# Exploring a minibinder's interface with glucitol/sorbitol PTS EIIA

The target is the EIIA component of the glucitol/sorbitol phosphotransferase system (PTS) from Lactobacillales.

Target sequence: MQLTATVTAIGKDALSSKDPMIILFGPQATDALRDVAVIQQFADKSALEKLVIKAGDQLTIDDETFEMTYVGQLANSNLKAIGHVTLLFQAVPADKPMQNAIYLKPTHRPTFKVGTTLTYITQAN

Starting minibinder: MSEERIKQAKKAVREYAKKKGLKEDIKEKLMEQVLEEINMYPSIDSLKRHLPIDAMEIEQEEKQ

Computed backbone of the complex, before any changes:
């Protein structure tokens, strides 16, 4: 299954550092959440209800494909409810990984701009 | 060192709570959570950016 979202807005603080963390949120985020987030809008909301991401799945951001090395227990429900997941372009910690997050490899943070696409790529397992 | 990171995290929580007018019980829970998870964040800047999400989660738990 492949599902694409498009970046429709970037909060004033969403890209304020060069660290590996990017916060994604859906278009209905409150002002406080929008300030710190890259806003993603899914093309097909009914397909979103069927999406289940797990470790081993892929996220393609524009023309670069990343592998999900860990998917937190809250990521799937938050994506469906409010379009929220935190992307961490870093190794999965041995202890207490962030549960509203996807950890990704390779561990470099890609460029985000309005119009950037995110494609969630999962396999039927 | 970890003492400086803790001092910076506490300052960030206090400033966020004042800016948003958080209730004292929400501020206390936010402080506890952020300090327990201080090593989860790649930087103090990422910790600061995540505070609105942490506050949202705490407020949702209060309603359950």
């Amino acid at each position: 299954m492949q599902l694409t979202a498009t970046v429709t807005a970037i909060g004033k603080d969403a890209l304020s550092s060069k660290d590996p963390m990017i916060i994604l949120f859906g278009p209905q985020a409150t002002d406080a959440l929008r300030d710190v987030a890259v806003i993603q809008q899914f093309a097909d909301k009914s397909a979103l209800e069927k999406l289940v991401i797990k470790a081993g799945d892929q996220l393609t951001i524009d023309d670069e494909t990343f592998e999900m090395t860990y998917v937190g227990q809250l990521a799937n429900s938050n994506l469906k409810a409010i379009g929220h997941v935190t992307l961490l372009f870093q190794a999965v910690p041995a202890d207490k990984p962030m549960q509203n997050a996807i950890y990704l490899k390779p561990t470099h943070r890609p460029t985000f701009k309005v119009g950037t696409t995110l494609t969630y790529i999962t396999q039927a397992n | 060192m970890s003492e400086e990171r803790i001092k910076q995290a506490k300052k960030a929580v206090r400033e966020y709570a004042k800016k948003k007018g958080l209730k004292e019980d929400i501020k206390e829970k936010l402080m506890e959570q952020v300090l327990e998870e201080i090593n989860m964040y790649p930087s103090i800047d990422s910790l600061k950016r995540h505070l609105p999400i942490d506050a949202m989660e705490i407020e949702q738990e209060e309603k359950q």

All structures and changes in binding described here are computed predictions, not measurements.

## Helix 3 and its neighbours

Mutant 1: What does I53→V do in binder helix 3, where isoleucine rests against target I23, F25 and L33?

Prediction: It greatly impairs binding relative to the start, and no reliable bound arrangement emerges. The smaller valine may fill this hydrophobic patch poorly in the starting design.

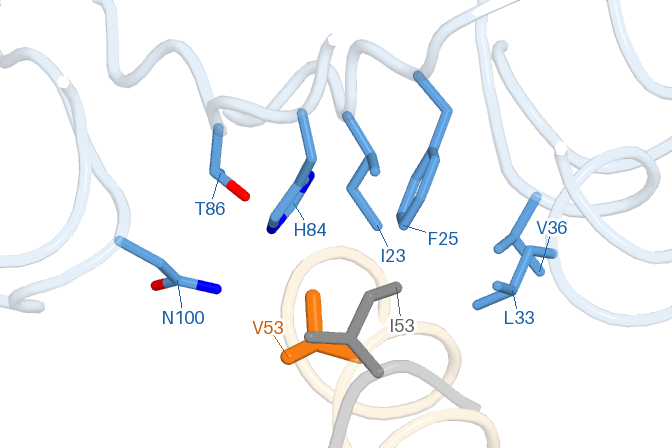
I53→V overlaid on the earlier pose near target I23, F25 and L33, with the old side chain gray, the new one orange and target residues blue. Each close-up shows one of several predicted models, with close polar atoms joined by dashes; the text follows the consensus of the predictions, so the two can differ.

Mutant 2: What follows from M40→Q, Y41→F and R49→K? Binder M40 and Y41 touch target M98. Binder R49 lies against target A14, M21 and V36, forms a salt bridge with D19, and hydrogen-bonds to S17 and the M21 backbone.

Prediction: Binding is severely impaired, leaving the binder's position uncertain. Lysine keeps arginine's charge but may not reproduce its hydrogen bonds, although the other replacements could also be responsible.

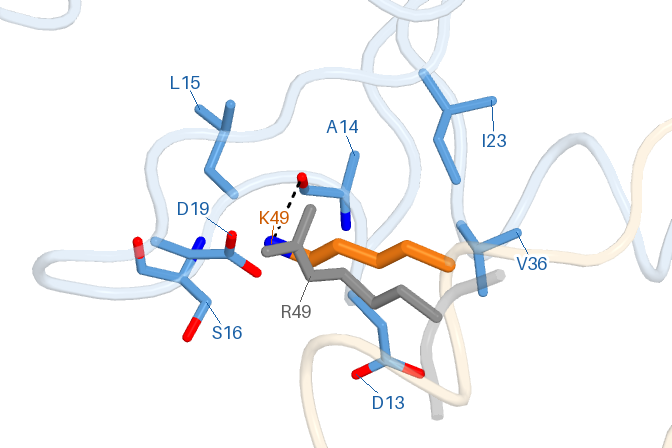
R49→K with target A14, D19 and V36.

Mutant 3: How do S43→Y and P52→Y fare? Binder S43, in the loop before helix 3, hydrogen-bonds to target D19, while binder P52 meets target V36.

Prediction: The pair sharply impairs binding and gives no dependable complex. Either tyrosine may be too bulky for a site that held a small residue.

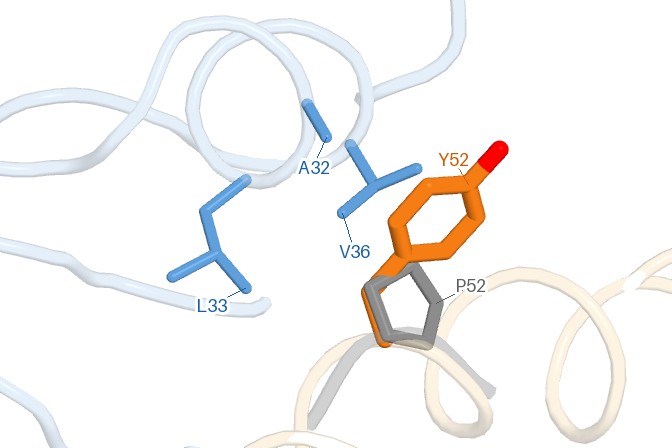
P52→Y with target A32, L33 and V36.

Mutant 4: What happens with D45→I, R49→P and M56→W in helix 3? Binder D45 touches target S17, binder R49 pairs with target D19, and binder M56 leans on target F25.

Prediction: This set greatly impairs binding, and its contacts cannot be assigned. Proline removes the salt-bridging side chain and may distort the helix, but its effect is not isolated.

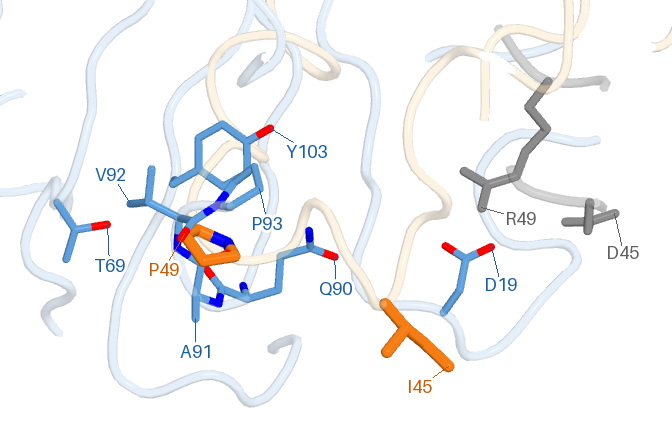
R49→P and D45→I overlaid on the earlier pose, with target D19, Q90 and P93.

Mutant 5: Does E36→D matter in binder helix 2, where glutamate only grazes target K96?

Prediction: Binding is heavily impaired, with no trustworthy placement of the binder. The slight original contact does not explain so large an effect.

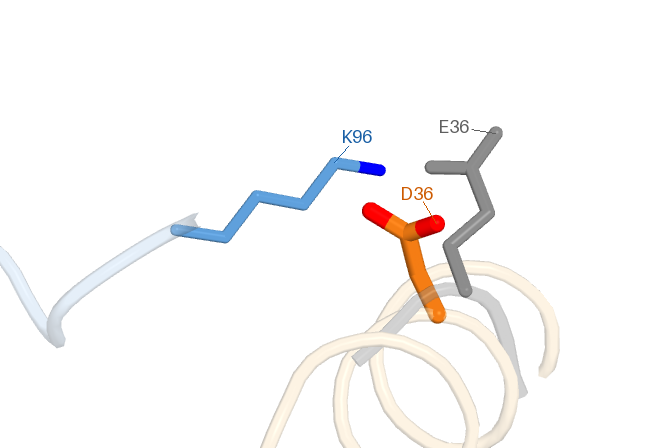
E36→D overlaid on the earlier pose, with target K96.

Mutant 6: What comes of M40→V, S43→N and H50→P? Binder M40 touches target M98, and binder S43 hydrogen-bonds to target D19. Binder H50 contacts target M21 and M98 and hydrogen-bonds to N100.

Prediction: Together they strongly impair binding, and the bound arrangement is unresolved. Proline, which lacks a backbone NH, may disrupt helix 3, though any of the replacements could contribute.

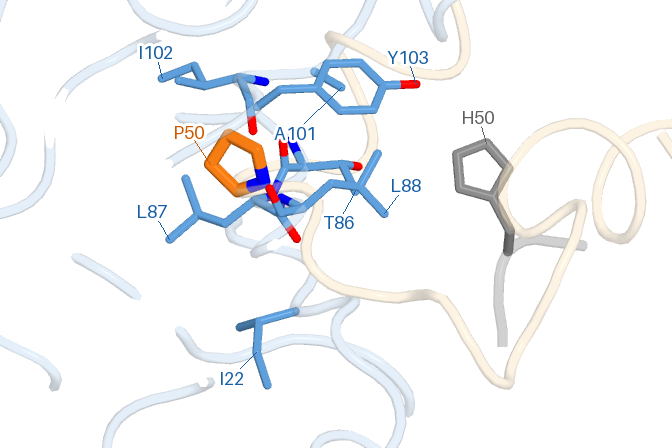
H50→P overlaid on the earlier pose, with target I22, T86 and L88.

Mutant 7: How does the starting design respond to M40→Q, H50→M and I53→V? Binder M40 meets target M98, binder H50 meets target M21, M98 and N100, and binder I53 meets target I23, F25 and L33.

Prediction: The combination improves binding and becomes the best design so far. Binder Q40 keeps target M98 and adds a hydrogen bond to the K96 backbone. Binder M50 loses the bond to target N100 but lies against M21, I23, T86 and M98. Binder V53 touches target I23, F25 and H84, and binder P52 now reaches target A32.

Since I53→V alone is predicted to impair binding, its effect appears to depend on its companions. Perhaps the added contact between binder position 50 and target I23 compensates for the smaller valine.

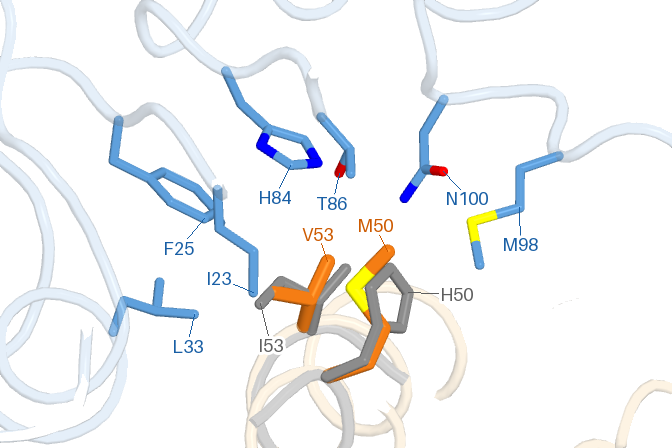
I53→V and H50→M with target I23, F25, H84, T86 and M98.

Mutant 8: What do D54→V and E57→Q do to this new design? Binder D54 has no lasting target contact, while binder E57 hydrogen-bonds to target N100.

Prediction: They improve binding, and both are carried forward. Binder V54 still has no stable partner, binder Q57 only brushes target N100, and binder P42 regains a contact with target D19 lost in mutant 7. These contacts explain little; removing negative charge from helix 3 may help.

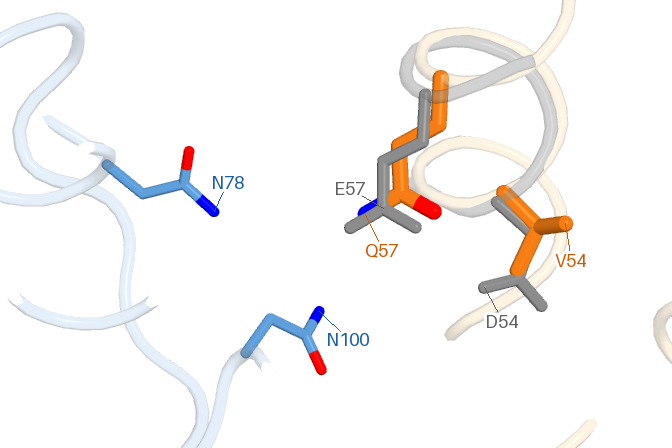
E57→Q and D54→V with target N78 and N100.

Mutant 9: What is the effect of D45→N, R49→H and V53→Y? Binder D45 touches target S17, binder R49 bonds to target S17, D19 and M21, and binder V53 sits on target I23 and F25.

Prediction: Binding is greatly impaired compared with mutant 8. Binder N45 only skims target S17 and D19. Binder H49 hydrogen-bonds to target S16 and the D13 backbone, but the salt bridge is gone. Binder Y53 leaves target I23, touches F25, H84 and N100, and hydrogen-bonds to N78. The new bonds apparently cannot make up for what is lost.

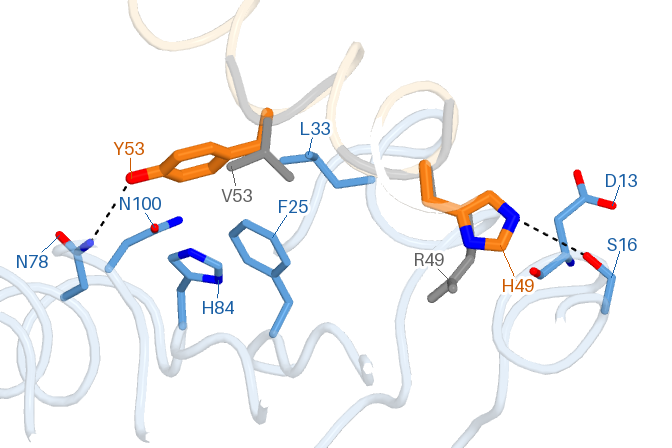
R49→H and V53→Y with target D13, S16, F25, N78 and H84.

## Across helices 2 and 3

Mutant 10: Does E32→N change anything at a binder helix 2 position with no persistent target contact?

Prediction: Binding is essentially unchanged, so mutant 8 remains the best design so far. Asparagine does not engage the target either, which probably accounts for the result.

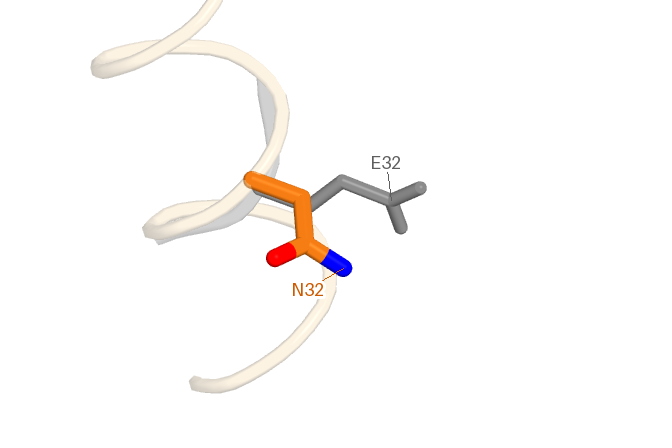
E32→N, with no target residue close enough to draw.

Mutant 11: What does M50→Q do where the binder's methionine lies against target M21, I23, T86 and M98?

Prediction: It leaves binding about the same and is not kept. Binder Q50 still touches target M21, I23 and M98, and hydrogen-bonds to T86 and N100. Those bonds may just repay the cost of taking a polar amide out of water.

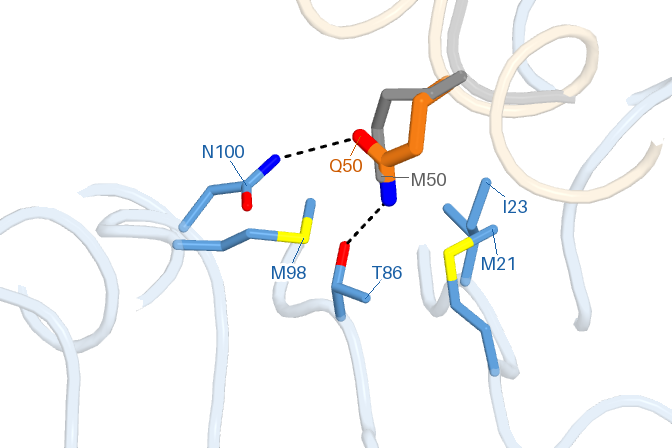
M50→Q with target M21, I23, T86, M98 and N100.

Mutant 12: How do E36→M, R49→W and Q57→I fare? Binder E36 and Q57 lightly touch target K96 and N100, respectively, and binder R49 holds its network around target D19.

Prediction: They severely impair binding. Binder M36 and I57 settle against target K96 and N100, while binder W49 rests on target D13 and V36 without arginine's polar bonds. Losing those bonds is a plausible cause, though binder M50 also parts from target M98.

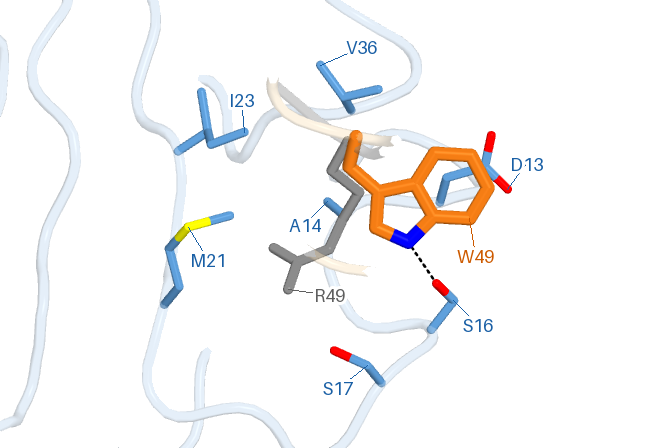
R49→W with target D13, S17, M21 and V36.

Mutant 13: What about Q40→Y with R49→L? Binder Q40 touches target M98 and bonds to the K96 backbone, while binder R49 bonds to target S17, D19 and M21.

Prediction: Here binding is sharply impaired. Binder Y40 lies along target P93, D95 and K96 and hydrogen-bonds to the D95 backbone, but binder L49 merely touches target D13 and V36. A hydrocarbon side chain probably cannot stand in for arginine beside target D19.

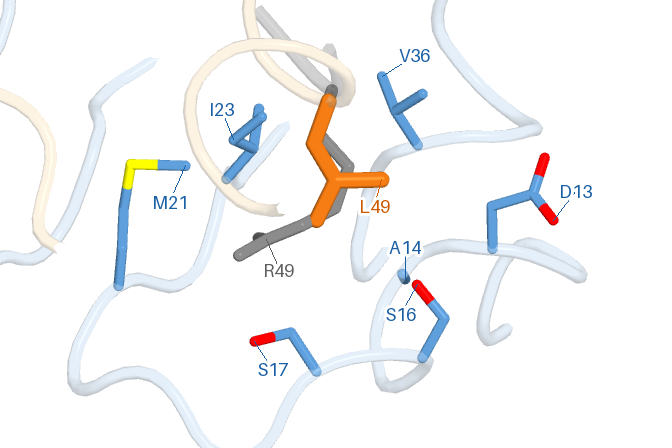
R49→L with target D13, S17, M21 and V36.

## Around target K96 to N100

Mutant 14: What does E37→Q do in binder helix 2, where glutamate has no regular target partner?

Prediction: This replacement improves binding over mutant 8 and is carried forward. Binder Q37 hydrogen-bonds to the backbone of target K96. Unlike a charged glutamate, glutamine can donate to a backbone carbonyl, a likely source of the gain. Meanwhile, binder R49 loses its bond to target S17 and binder M50 its contact with target M98, so neither interaction seems essential.

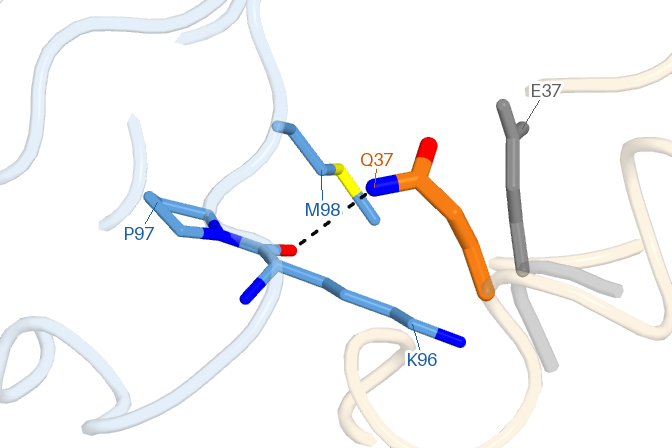
E37→Q with target K96, P97 and M98.

Mutant 15: How does E36→S fare, given the binder glutamate's glancing contact with target K96?

Prediction: Binding holds about level, and mutant 14 stays the best design so far. Binder S36 hydrogen-bonds to target K96 through its own backbone. A long side chain appears unnecessary here, so shortening alone is an unlikely explanation for mutant 5.

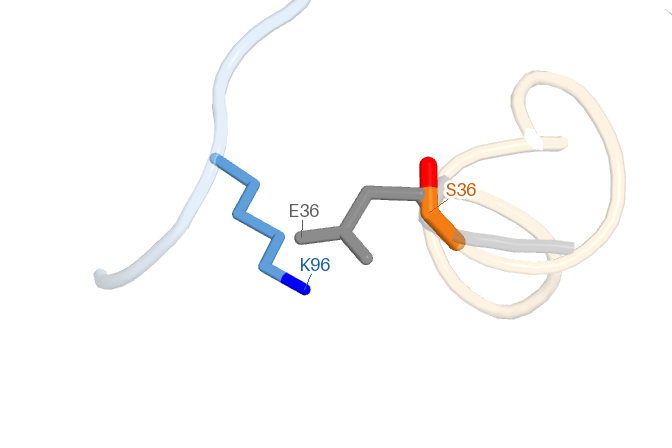
E36→S with target K96.

Mutant 16: What results from M50→Q, A55→V and I58→V? Binder M50 touches target M21, I23 and T86, while binder A55 and I58 make no sustained target contact.

Prediction: The set improves binding and is kept. Binder Q50 contacts target M21, I23 and M98 and hydrogen-bonds to T86 and N100. Binder Q57 also bonds to target N100, and binder Q40 trades target M98 for P93. Neither new valine engages the target steadily. Because M50→Q alone is neutral in mutant 11, the gain may depend on indirect effects of the valines or on binder Q37 now being present.

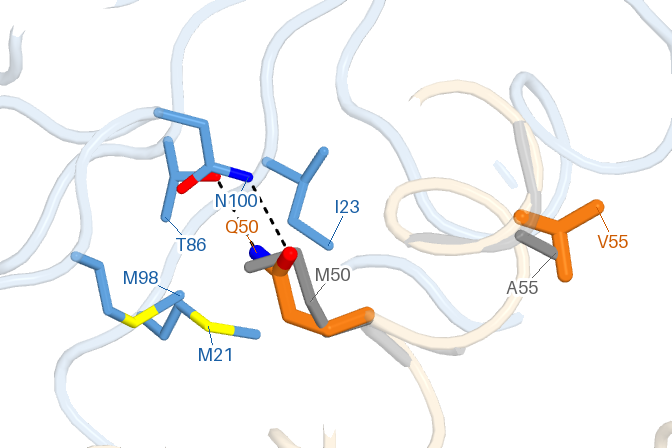
M50→Q and A55→V with target M21, I23, T86, M98 and N100.

## The whole interface

Mutant 16 is the best design overall and is predicted to improve binding greatly over the start. It carries E37→Q, M40→Q, H50→Q, I53→V, D54→V, A55→V, E57→Q and I58→V.

Final sequence: MSEERIKQAKKAVREYAKKKGLKEDIKEKLMEQVLEQINQYPSIDSLKRQLPVVVMQVEQEEKQ

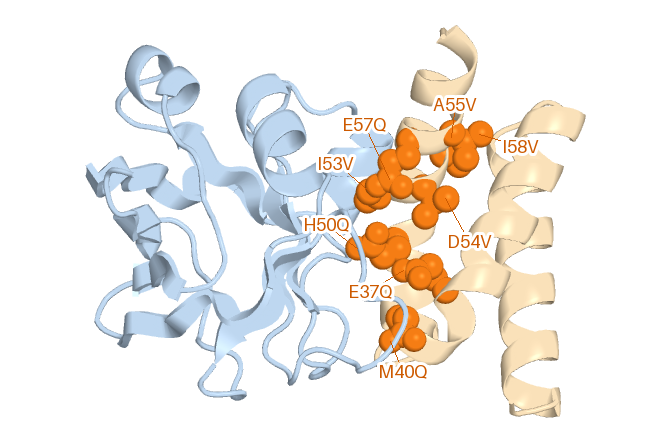
The final complex, with the target pale blue, the binder pale orange and side chains that differ from the start as orange spheres.

The predictions favor arginine at binder position 49, pairing with target D19 and bonding to the A14 and M21 backbones. Every mutant lacking it is predicted to impair binding greatly, though each also carries other replacements. Binder position 50 suits methionine or glutamine, flexible side chains that cover target M21 and I23. Hydrophobic binder residues P52, V53 and M56 cover target I23, F25, A32 and V36, with valine favored only alongside the replacements at binder positions 40 and 50.

Around this core, the predictions favor neutral amides: binder Q37 and Q40 beside the backbone of target K96 and D95, and binder Q57 beside target N100. Only Q37 shows its benefit in isolation. They also favor keeping the binder's Y41, P42 and S43 loop against target M98, L88 and D19.

The predictions argue against aspartate at binder position 36 and, on the weaker evidence of combined replacements, against proline at 49 or 50 and tyrosine at 43, 52 or 53.